# Side-chain swaps in an antibody Fv against an Xre-like antitoxin domain

A binder at this site has to cover nonpolar side chains while accommodating charges of both signs. The target, an antitoxin Xre-like helix-turn-helix domain-containing protein from Gammaproteobacteria, presents prolines and aliphatic residues alongside acidic groups and a pair of helical arginines. All structures and binding effects described here are computed, not measured.

Target sequence: MTARTREQPDPAMVLSKAVLNAARQLTLRQDELGRVLGVHRSAITRLKKNLDLQPDSKQGELALLLIRAARALFALTGGDEDWIRHFMRSPNHLTDV

Starting Fv: VH: EVQLVESGGGLIQPGGSLRLSCAASGLTISNKYMHWVRQAPGKGLEWVSVLDLDGNTYYADSVKGRFTISRNNSKNTLYLQMNSLRAEDTAIYYCARFYGFGLDSWGQGTLVTVSS VL: DIQMTQSPSSVSASVGDRVTITCRASQGVDFELAWYQQKPGKAPQLLIYAAEYLQSGVPPRFSGSGSGTDFTLTITSLQPEDFASYYCQQSYDKTSLTFGGGTKVEIK

Modelled complex:
């Protein structure tokens, strides 16, 4: 196998990378991301490998909402990860949309 | 590969009714975001209606209560029922599929003219 | 509804020119903005999605940028086939898509 030349990404790849980045920024564990998307953590493992989250699925809709929440929180906090972690672990907002 | 073909446009008097069809091939329209978008002669694009993944329907204010979006899954066809037509409804009507972040498939359009 | 304000409404340009088209949303739409190209007598075609990503088959002289409320489409070296109308469109509210008023790019 030759070294991969990255072709122009498609919407599934864009969505997949964005939701994984959002999960990292929000400090979500793989099982927590699974609960947000309504899937088992093993599906998150496959998502990380395949980057194939379909935008026209319920998982894709939930992923977009999570991405929006992450971007809003980062804008409000200036990207302070310690503040975000404390916010995410507070009893009054453990889950999002 | 994906093809959307609109039909059912024509000349109609104000107050009349017309049903547009959009036959799809290369894609199954069930569980898709399907849209109608219109364009008056010499004017810009105006969003009209959407049928979402769950079958819920939403409409632009300008057509709400007069237009109904629907589909027939066995025929793989999207519809726009247009009632109480007005002169300002004169436009080319496009059906389109929303995928991810944009309307990535469009039909060729069908012309609706509302005139006395 | 989210209002999309597009400018300019038209531009006259020559082959090889750089053309910049702007789009402003009345409220934040994050990165959920698309650009469409429409040639005379044809249906629109998706050009750019998610503010910055080129649709398959779109040449690299097209680029998109921006987030939140302010977005830009740039053509870095205008070609004869680029004389068309261009529209921005937000999908932040998937139940009420809205388009900009359009920009007609004409040959000078």
């Amino acid at each position: 196998m030759t070294a991969r030349t990255r072709e122009q990404p498609d919407p599934a790849m864009v969505l997949s990378k964005a939701v994984l980045n959002a999960a990292r920024q929000l400090t979500l564990r793989q099982d927590e991301l699974g609960r947000v998307l309504g899937v088992h953590r093993s599906a998150i493992t496959r998502l990380k490998k395949n980057l194939d989250l379909q935008p026209d699925s319920k998982q894709g809709e939930l992923a977009l909402l999570l991405i929006r929440a992450a971007r809003a929180l980062f804008a409000l906090t200036g990207g302070d990860e310690d503040w975000i972690r404390h916010f995410m672990r507070s009893p009054n907002h453990l889950t999002d949309v | 590969e994906v093809q959307l073909v609109e039909s059912g446009g024509g000349l109609i008097q104000p107050g009349g009714s017309l049903r547009l069809s959009c036959a799809a091939s290369g894609l199954t329209i069930s569980n898709k975001y399907m849209h109608w978008v219109r364009q008056a002669p010499g004017k810009g694009l105006e969003w009209v209606s959407v049928l979402d993944l769950d079958g819920n329907t939403y409409y632009a204010d300008s057509v709400k209560g007069r237009f109904t979006i629907s589909r027939n899954n066995s025929k793989n066809t999207l519809y726009l029922q247009m009632n109480s037509l007005r002169a300002e409804d004169t436009a080319i009507y496009y059906c389109a599929r929303f995928y991810g972040f944009g309307l990535d498939s469009w039909g060729q359009g069908t012309l609706v003219t509302v005139s006395s | 509804d989210i209002q999309m304000t597009q400018s300019p409404s038209s531009v006259s340009a020559s082959v090889g020119d750089r053309v910049t088209i702007t789009c402003r949303a009345s409220q934040g739409v994050d990165f959920e903005l698309a650009w469409y190209q429409q040639k005379p007598g044809k249906a629109p075609q998706l050009l750019i999605y998610a503010a910055e990503y080129l649709q398959s088959g779109v040449p690299p002289r097209f680029s998109g940028s921006g987030s939140g409320t302010d977005f830009t489409l740039t053509i870095t070296s205008l070609q004869p086939e680029d004389f068309a109308s261009y529209y921005c469109q937000q999908s932040y509210d998937k139940t009420s898509l809205t388009f900009g008023g359009g920009t007609k790019v004409e040959i000078k």

HC and LC mark the binder's heavy and light chains, and numbering runs sequentially along each chain. Each candidate is built on, and compared with, the working design, which is the best one so far.

## LC D30I+F31I

Predicted affinity after LC D30I+F31I stands below that of the working design. In CDR-L1, LC I30 lies against target R68 and R71 but cannot keep the aspartate's salt bridge to R71. LC I31 retains the phenylalanine's contact with target R71 and loses I67, while HC L53 slips off target S57 and E61. Either swap could be responsible.

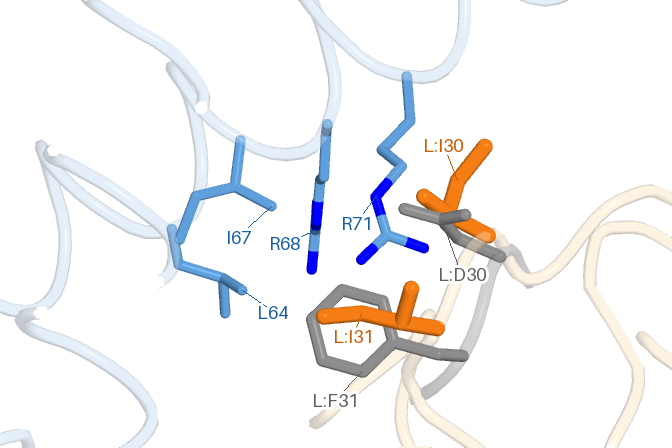
LC D30I+F31I beside target L64, I67, R68 and R71, with old side chains in gray, new ones in orange and target residues in blue. Throughout, dashed lines are the polar contacts of just the one model drawn; the text counts only contacts that most of the models share.

## HC F101I + LC Q55H

For the HC F101I + LC Q55H candidate, the modelled interface binds far worse. No reliable pose emerges. HC F101 in CDR-H3 ordinarily covers target P11, V14 and L15, whereas LC Q55 in CDR-L2 only grazes target Q8. Losing the broad ring over that nonpolar patch is the likelier cause.

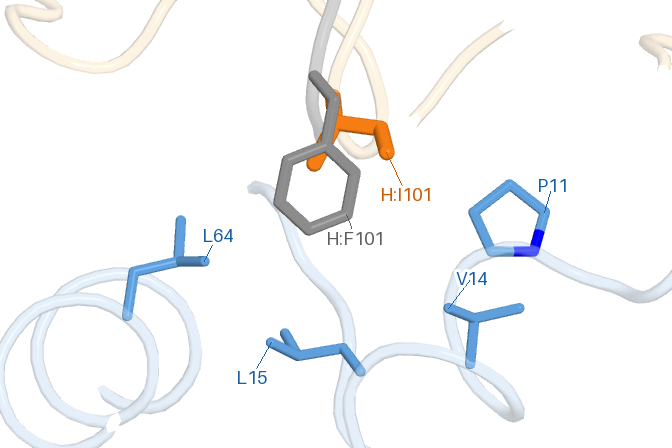
HC F101I with target P11, V14, L15 and L64.

## LC D30W+Y49D

The LC D30W+Y49D candidate shows sharply reduced predicted binding. Its placement on the target is uncertain. LC D30W removes the salt bridge to target R71. The framework residue LC Y49 had hydrogen-bonded to the target P9 backbone and rested on P11 and V14, a nonpolar surface that probably suits a short, charged aspartate poorly.

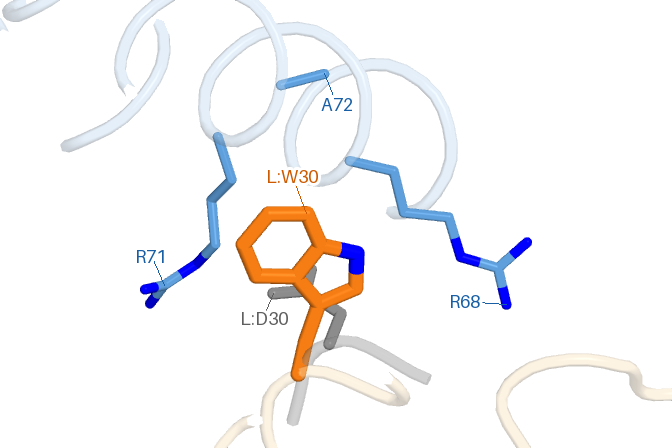
LC D30W with target R68, R71 and A72.

## HC Y99E + LC Y53F

Computed affinity after HC Y99E + LC Y53F falls far below that of the working design. The complex has no dependable pose. HC Y99 in CDR-H3 had contacted target P11, P55 and D56 and hydrogen-bonded to Q54. Glutamate removes the ring and could bring a like charge near target D56. The CDR-L2 swap seems milder, preserving the ring that lay on target P9 and V14.

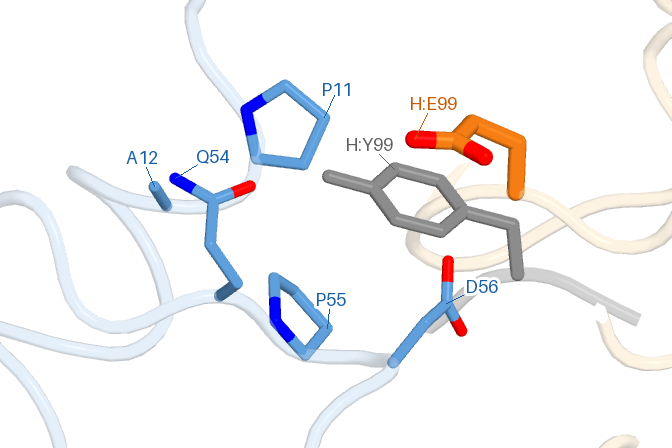
HC Y99E with target P11, A12, Q54, P55 and D56.

## HC D54A + LC Y49K

With HC D54A + LC Y49K, the interface is predicted to bind much worse. The model settles on no clear arrangement. Alanine deletes the CDR-H2 salt bridge from HC D54 to target K58, and lysine replaces the ring over target P11 and V14 with a flexible, charged chain. Both losses plausibly matter.

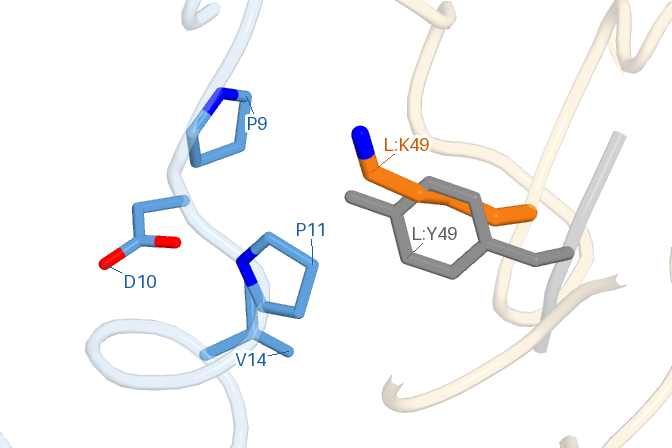
LC Y49K with target P9, D10, P11 and V14.

## HC D54G+G100V

The HC D54G+G100V candidate shows greatly reduced binding in the model. Its pose is unresolved, and it too lacks the acid that paired with target K58. HC G100 only brushes target P11 and P55, but it sits between the two aromatic residues of CDR-H3, where a branched valine may crowd the interface or distort the loop.

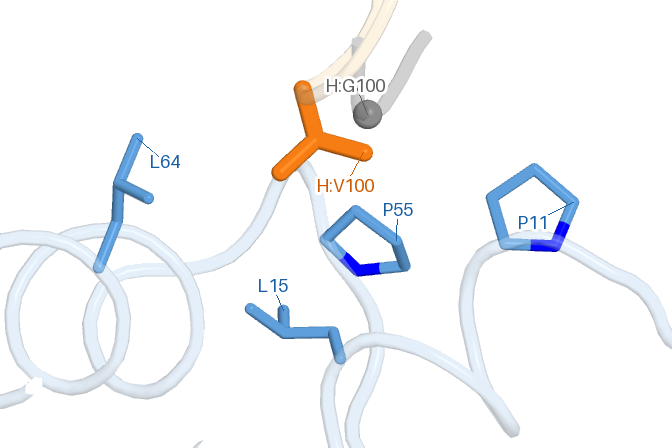
HC G100V with target P11, L15, P55 and L64.

## HC G100W + LC Y92T

Expected affinity after HC G100W + LC Y92T stands far below that of the working design. No trustworthy complex results. Tryptophan adds great bulk where glycine needed almost no room. In CDR-L3, LC Y92 had rested against target R68 and hydrogen-bonded to it through the binder's backbone. Threonine could keep that bond but offers less covering surface.

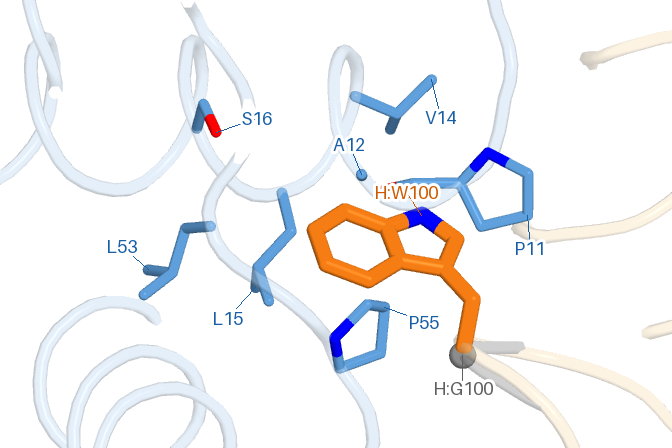
HC G100W, laid onto the earlier design's pose, with target P11, A12, V14, L15, S16, L53 and P55.

## LC Y53L+Y92F

For the LC Y53L+Y92F candidate, the computed interface binds worse. LC L53 keeps target V14 but no longer reaches P9. LC F92 preserves both the packing and the backbone hydrogen bond with target R68, and the LC V58 backbone gains a hydrogen bond to target Q8. With so little lost, the contacts do not clearly explain the decline.

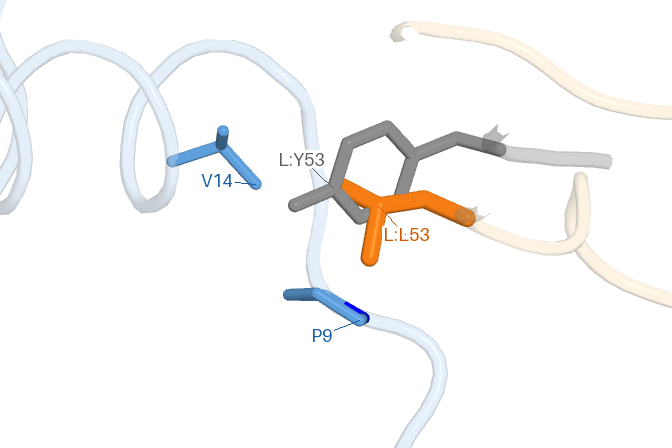
LC Y53L with target P9 and V14.

## LC D30F+Y53H

The LC D30F+Y53H candidate shows improved predicted binding, and it becomes the working design. LC F30 gives up the salt bridge to target R71 and lies against both R68 and R71. Arginine's flat guanidinium group and aliphatic stem can each pair well with an aromatic ring. LC F31 also gains target L64, while HC L53 loses target S57.

LC H53 touches target V14 but not P9, as leucine did, so losing P9 need not prevent a gain. Better coverage of the arginine-bearing helix is a reasonable explanation, although neither swap is tested alone.

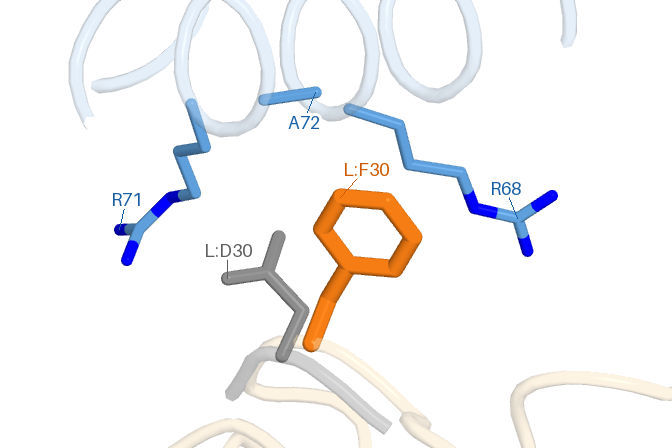
LC D30F with target R68, R71 and A72.

## HC L53R + LC F30W

Modelled affinity after HC L53R + LC F30W drops far below that of the working design. In CDR-H2, leucine had lain against target D56 and E61. HC R53 keeps the E61 contact, adds a salt bridge to it and hydrogen-bonds to the target D56 backbone. LC W30 retains target R68 and R71 and reaches A72. These added contacts do not explain the loss, though strain or the cost of burying a charge might.

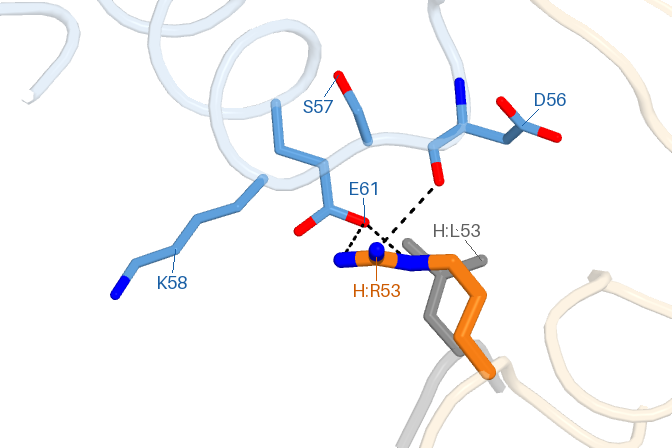
HC L53R with target D56, S57, K58 and E61.

## HC N31E + LC Y49G

For HC N31E + LC Y49G, the predicted interface binds far worse. Glycine makes no lasting target contact, forfeiting the tyrosine's hydrogen bond to target P9 and its cover of P11 and V14. In CDR-H1, HC E31 only skims target D56, as asparagine did. HC K32 gains a salt bridge to that aspartate, while HC L53 loses contact with it. The missing ring is a likely contributor.

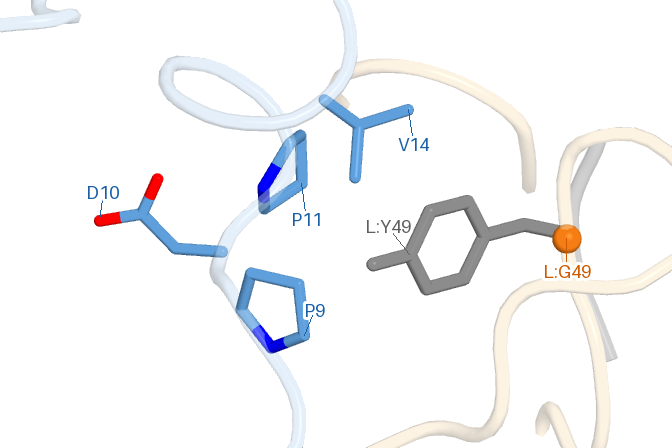
LC Y49G with target P9, D10, P11 and V14.

## HC N31E + LC F31L

The HC N31E + LC F31L candidate shows strongly reduced computed binding. LC F31 had spanned target L64, I67 and R71, and leucine holds none of them steadily, suggesting that the ring's reach matters. HC E31 again just grazes target D56, and the salt bridge from HC K32 to D56 reappears. Because this candidate and the previous one share HC N31E, that swap may contribute to both losses.

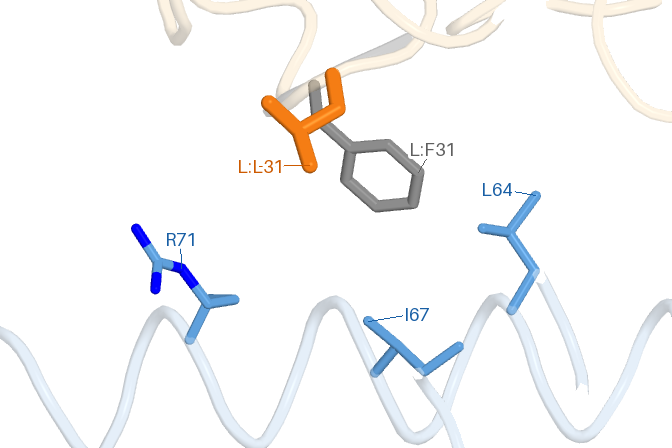
LC F31L with target L64, I67 and R71.

## HC Y99W + LC E32D

Predicted affinity after HC Y99W + LC E32D lies far below that of the working design. The binder cannot be placed with confidence. Tryptophan is aromatic but may not reproduce the tyrosine's fit among target P11, P55 and D56 or its hydrogen bond to Q54. LC E32 in CDR-L1 had touched target L64 and formed a salt bridge with R68, and the shorter aspartate may fall short of both.

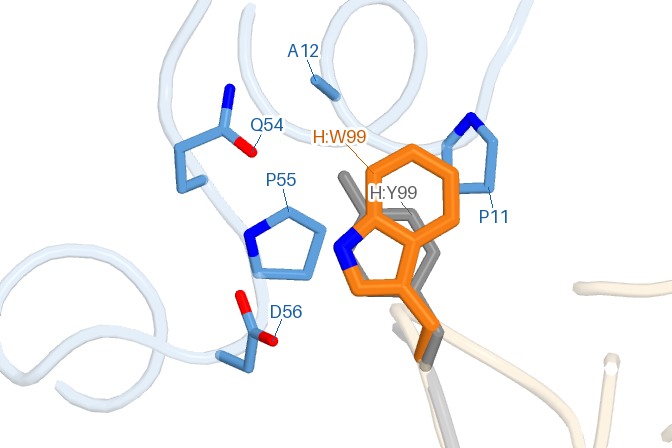
HC Y99W with target P11, A12, Q54, P55 and D56.

## HC Y33W + LC Y49F

For the HC Y33W + LC Y49F candidate, the interface is predicted to bind better, and both swaps enter the working design. LC F49 loses the hydrogen bond to the target P9 backbone but keeps P11 and V14 and adds D10. In CDR-H1, HC W33 gives up the tyrosine's hydrogen bond to target E61 and only brushes D56.

Both hydrogen bonds therefore appear dispensable. Set beside aspartate, lysine and glycine, the result suggests that the ring is what counts at LC position 49, although the gain cannot be assigned to one swap.

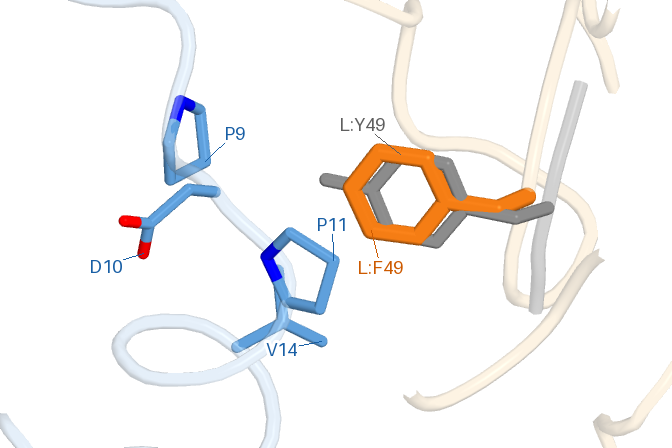
LC Y49F with target P9, D10, P11 and V14.

## HC K32N+F101L

The HC K32N+F101L candidate shows far weaker modelled binding. It yields no credible pose. HC K32 has only marginal contact with target D56 in the working design, though removing its charge may still cost something. Leucine, like isoleucine earlier, probably cannot match HC F101 across target P11, V14 and L15.

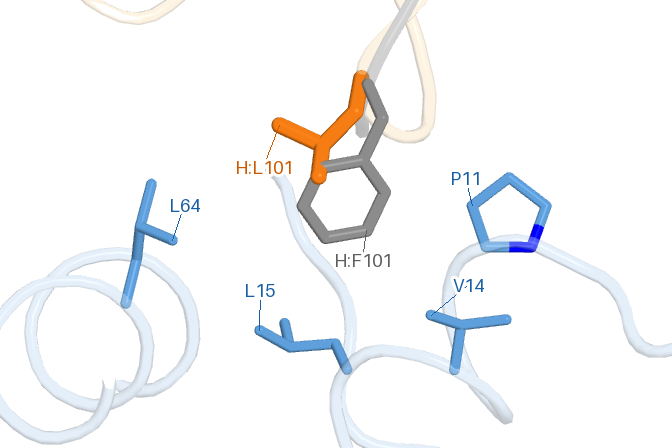
HC F101L, laid onto the earlier design's pose, with target P11, V14, L15 and L64.

## The resulting design

The best design overall carries HC Y33W and LC D30F+Y49F+Y53H. It is predicted to bind better than the starting Fv, with a confidently modelled interface.

Final Fv: VH: EVQLVESGGGLIQPGGSLRLSCAASGLTISNKWMHWVRQAPGKGLEWVSVLDLDGNTYYADSVKGRFTISRNNSKNTLYLQMNSLRAEDTAIYYCARFYGFGLDSWGQGTLVTVSS VL: DIQMTQSPSSVSASVGDRVTITCRASQGVFFELAWYQQKPGKAPQLLIFAAEHLQSGVPPRFSGSGSGTDFTLTITSLQPEDFASYYCQQSYDKTSLTFGGGTKVEIK

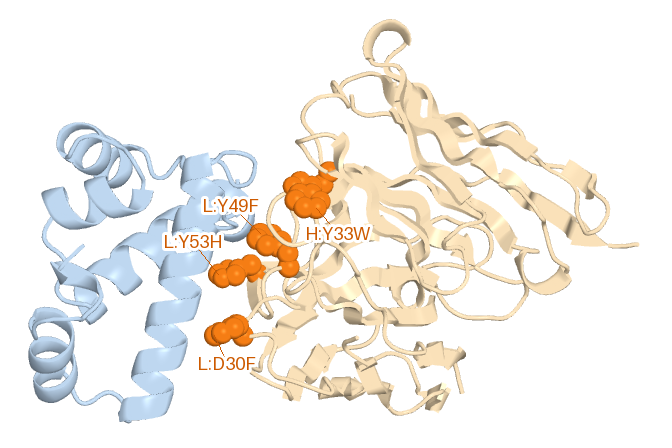
The whole final complex, with the target in pale blue, the binder in pale orange and side chains that differ from the start as orange spheres.

## What the target asks of a binder

The predictions favor aromatic cover of two surfaces. Around target P11, V14 and L15, they favor phenylalanine at HC 101 and LC 49, with HC Y99 extending to target P55 and D56 and hydrogen-bonding to Q54. LC H53 borders target V14, and LC L54, V58 and P60 add peripheral contacts with target Q8 and R4.

Along target L64, I67, R68 and R71, they favor phenylalanine at LC 30 and 31, a ring at LC 92 and the full length of glutamate at LC 32 for the R68 salt bridge. HC G100, L53 and D54 are best retained, since every candidate that changes them has much weaker predicted binding.

Because all swaps come in pairs, these preferences remain inferences. The predictions disfavor aliphatic replacements for HC F101 and LC F31, a charge or glycine at LC 49, and glutamate at HC 31 or 99. Larger rings are no general remedy, as candidates with tryptophan at HC 99, HC 100 or LC 30 all fare poorly. Added salt bridges are also an unreliable guide, since both predicted improvements give up polar contacts while extending aromatic packing.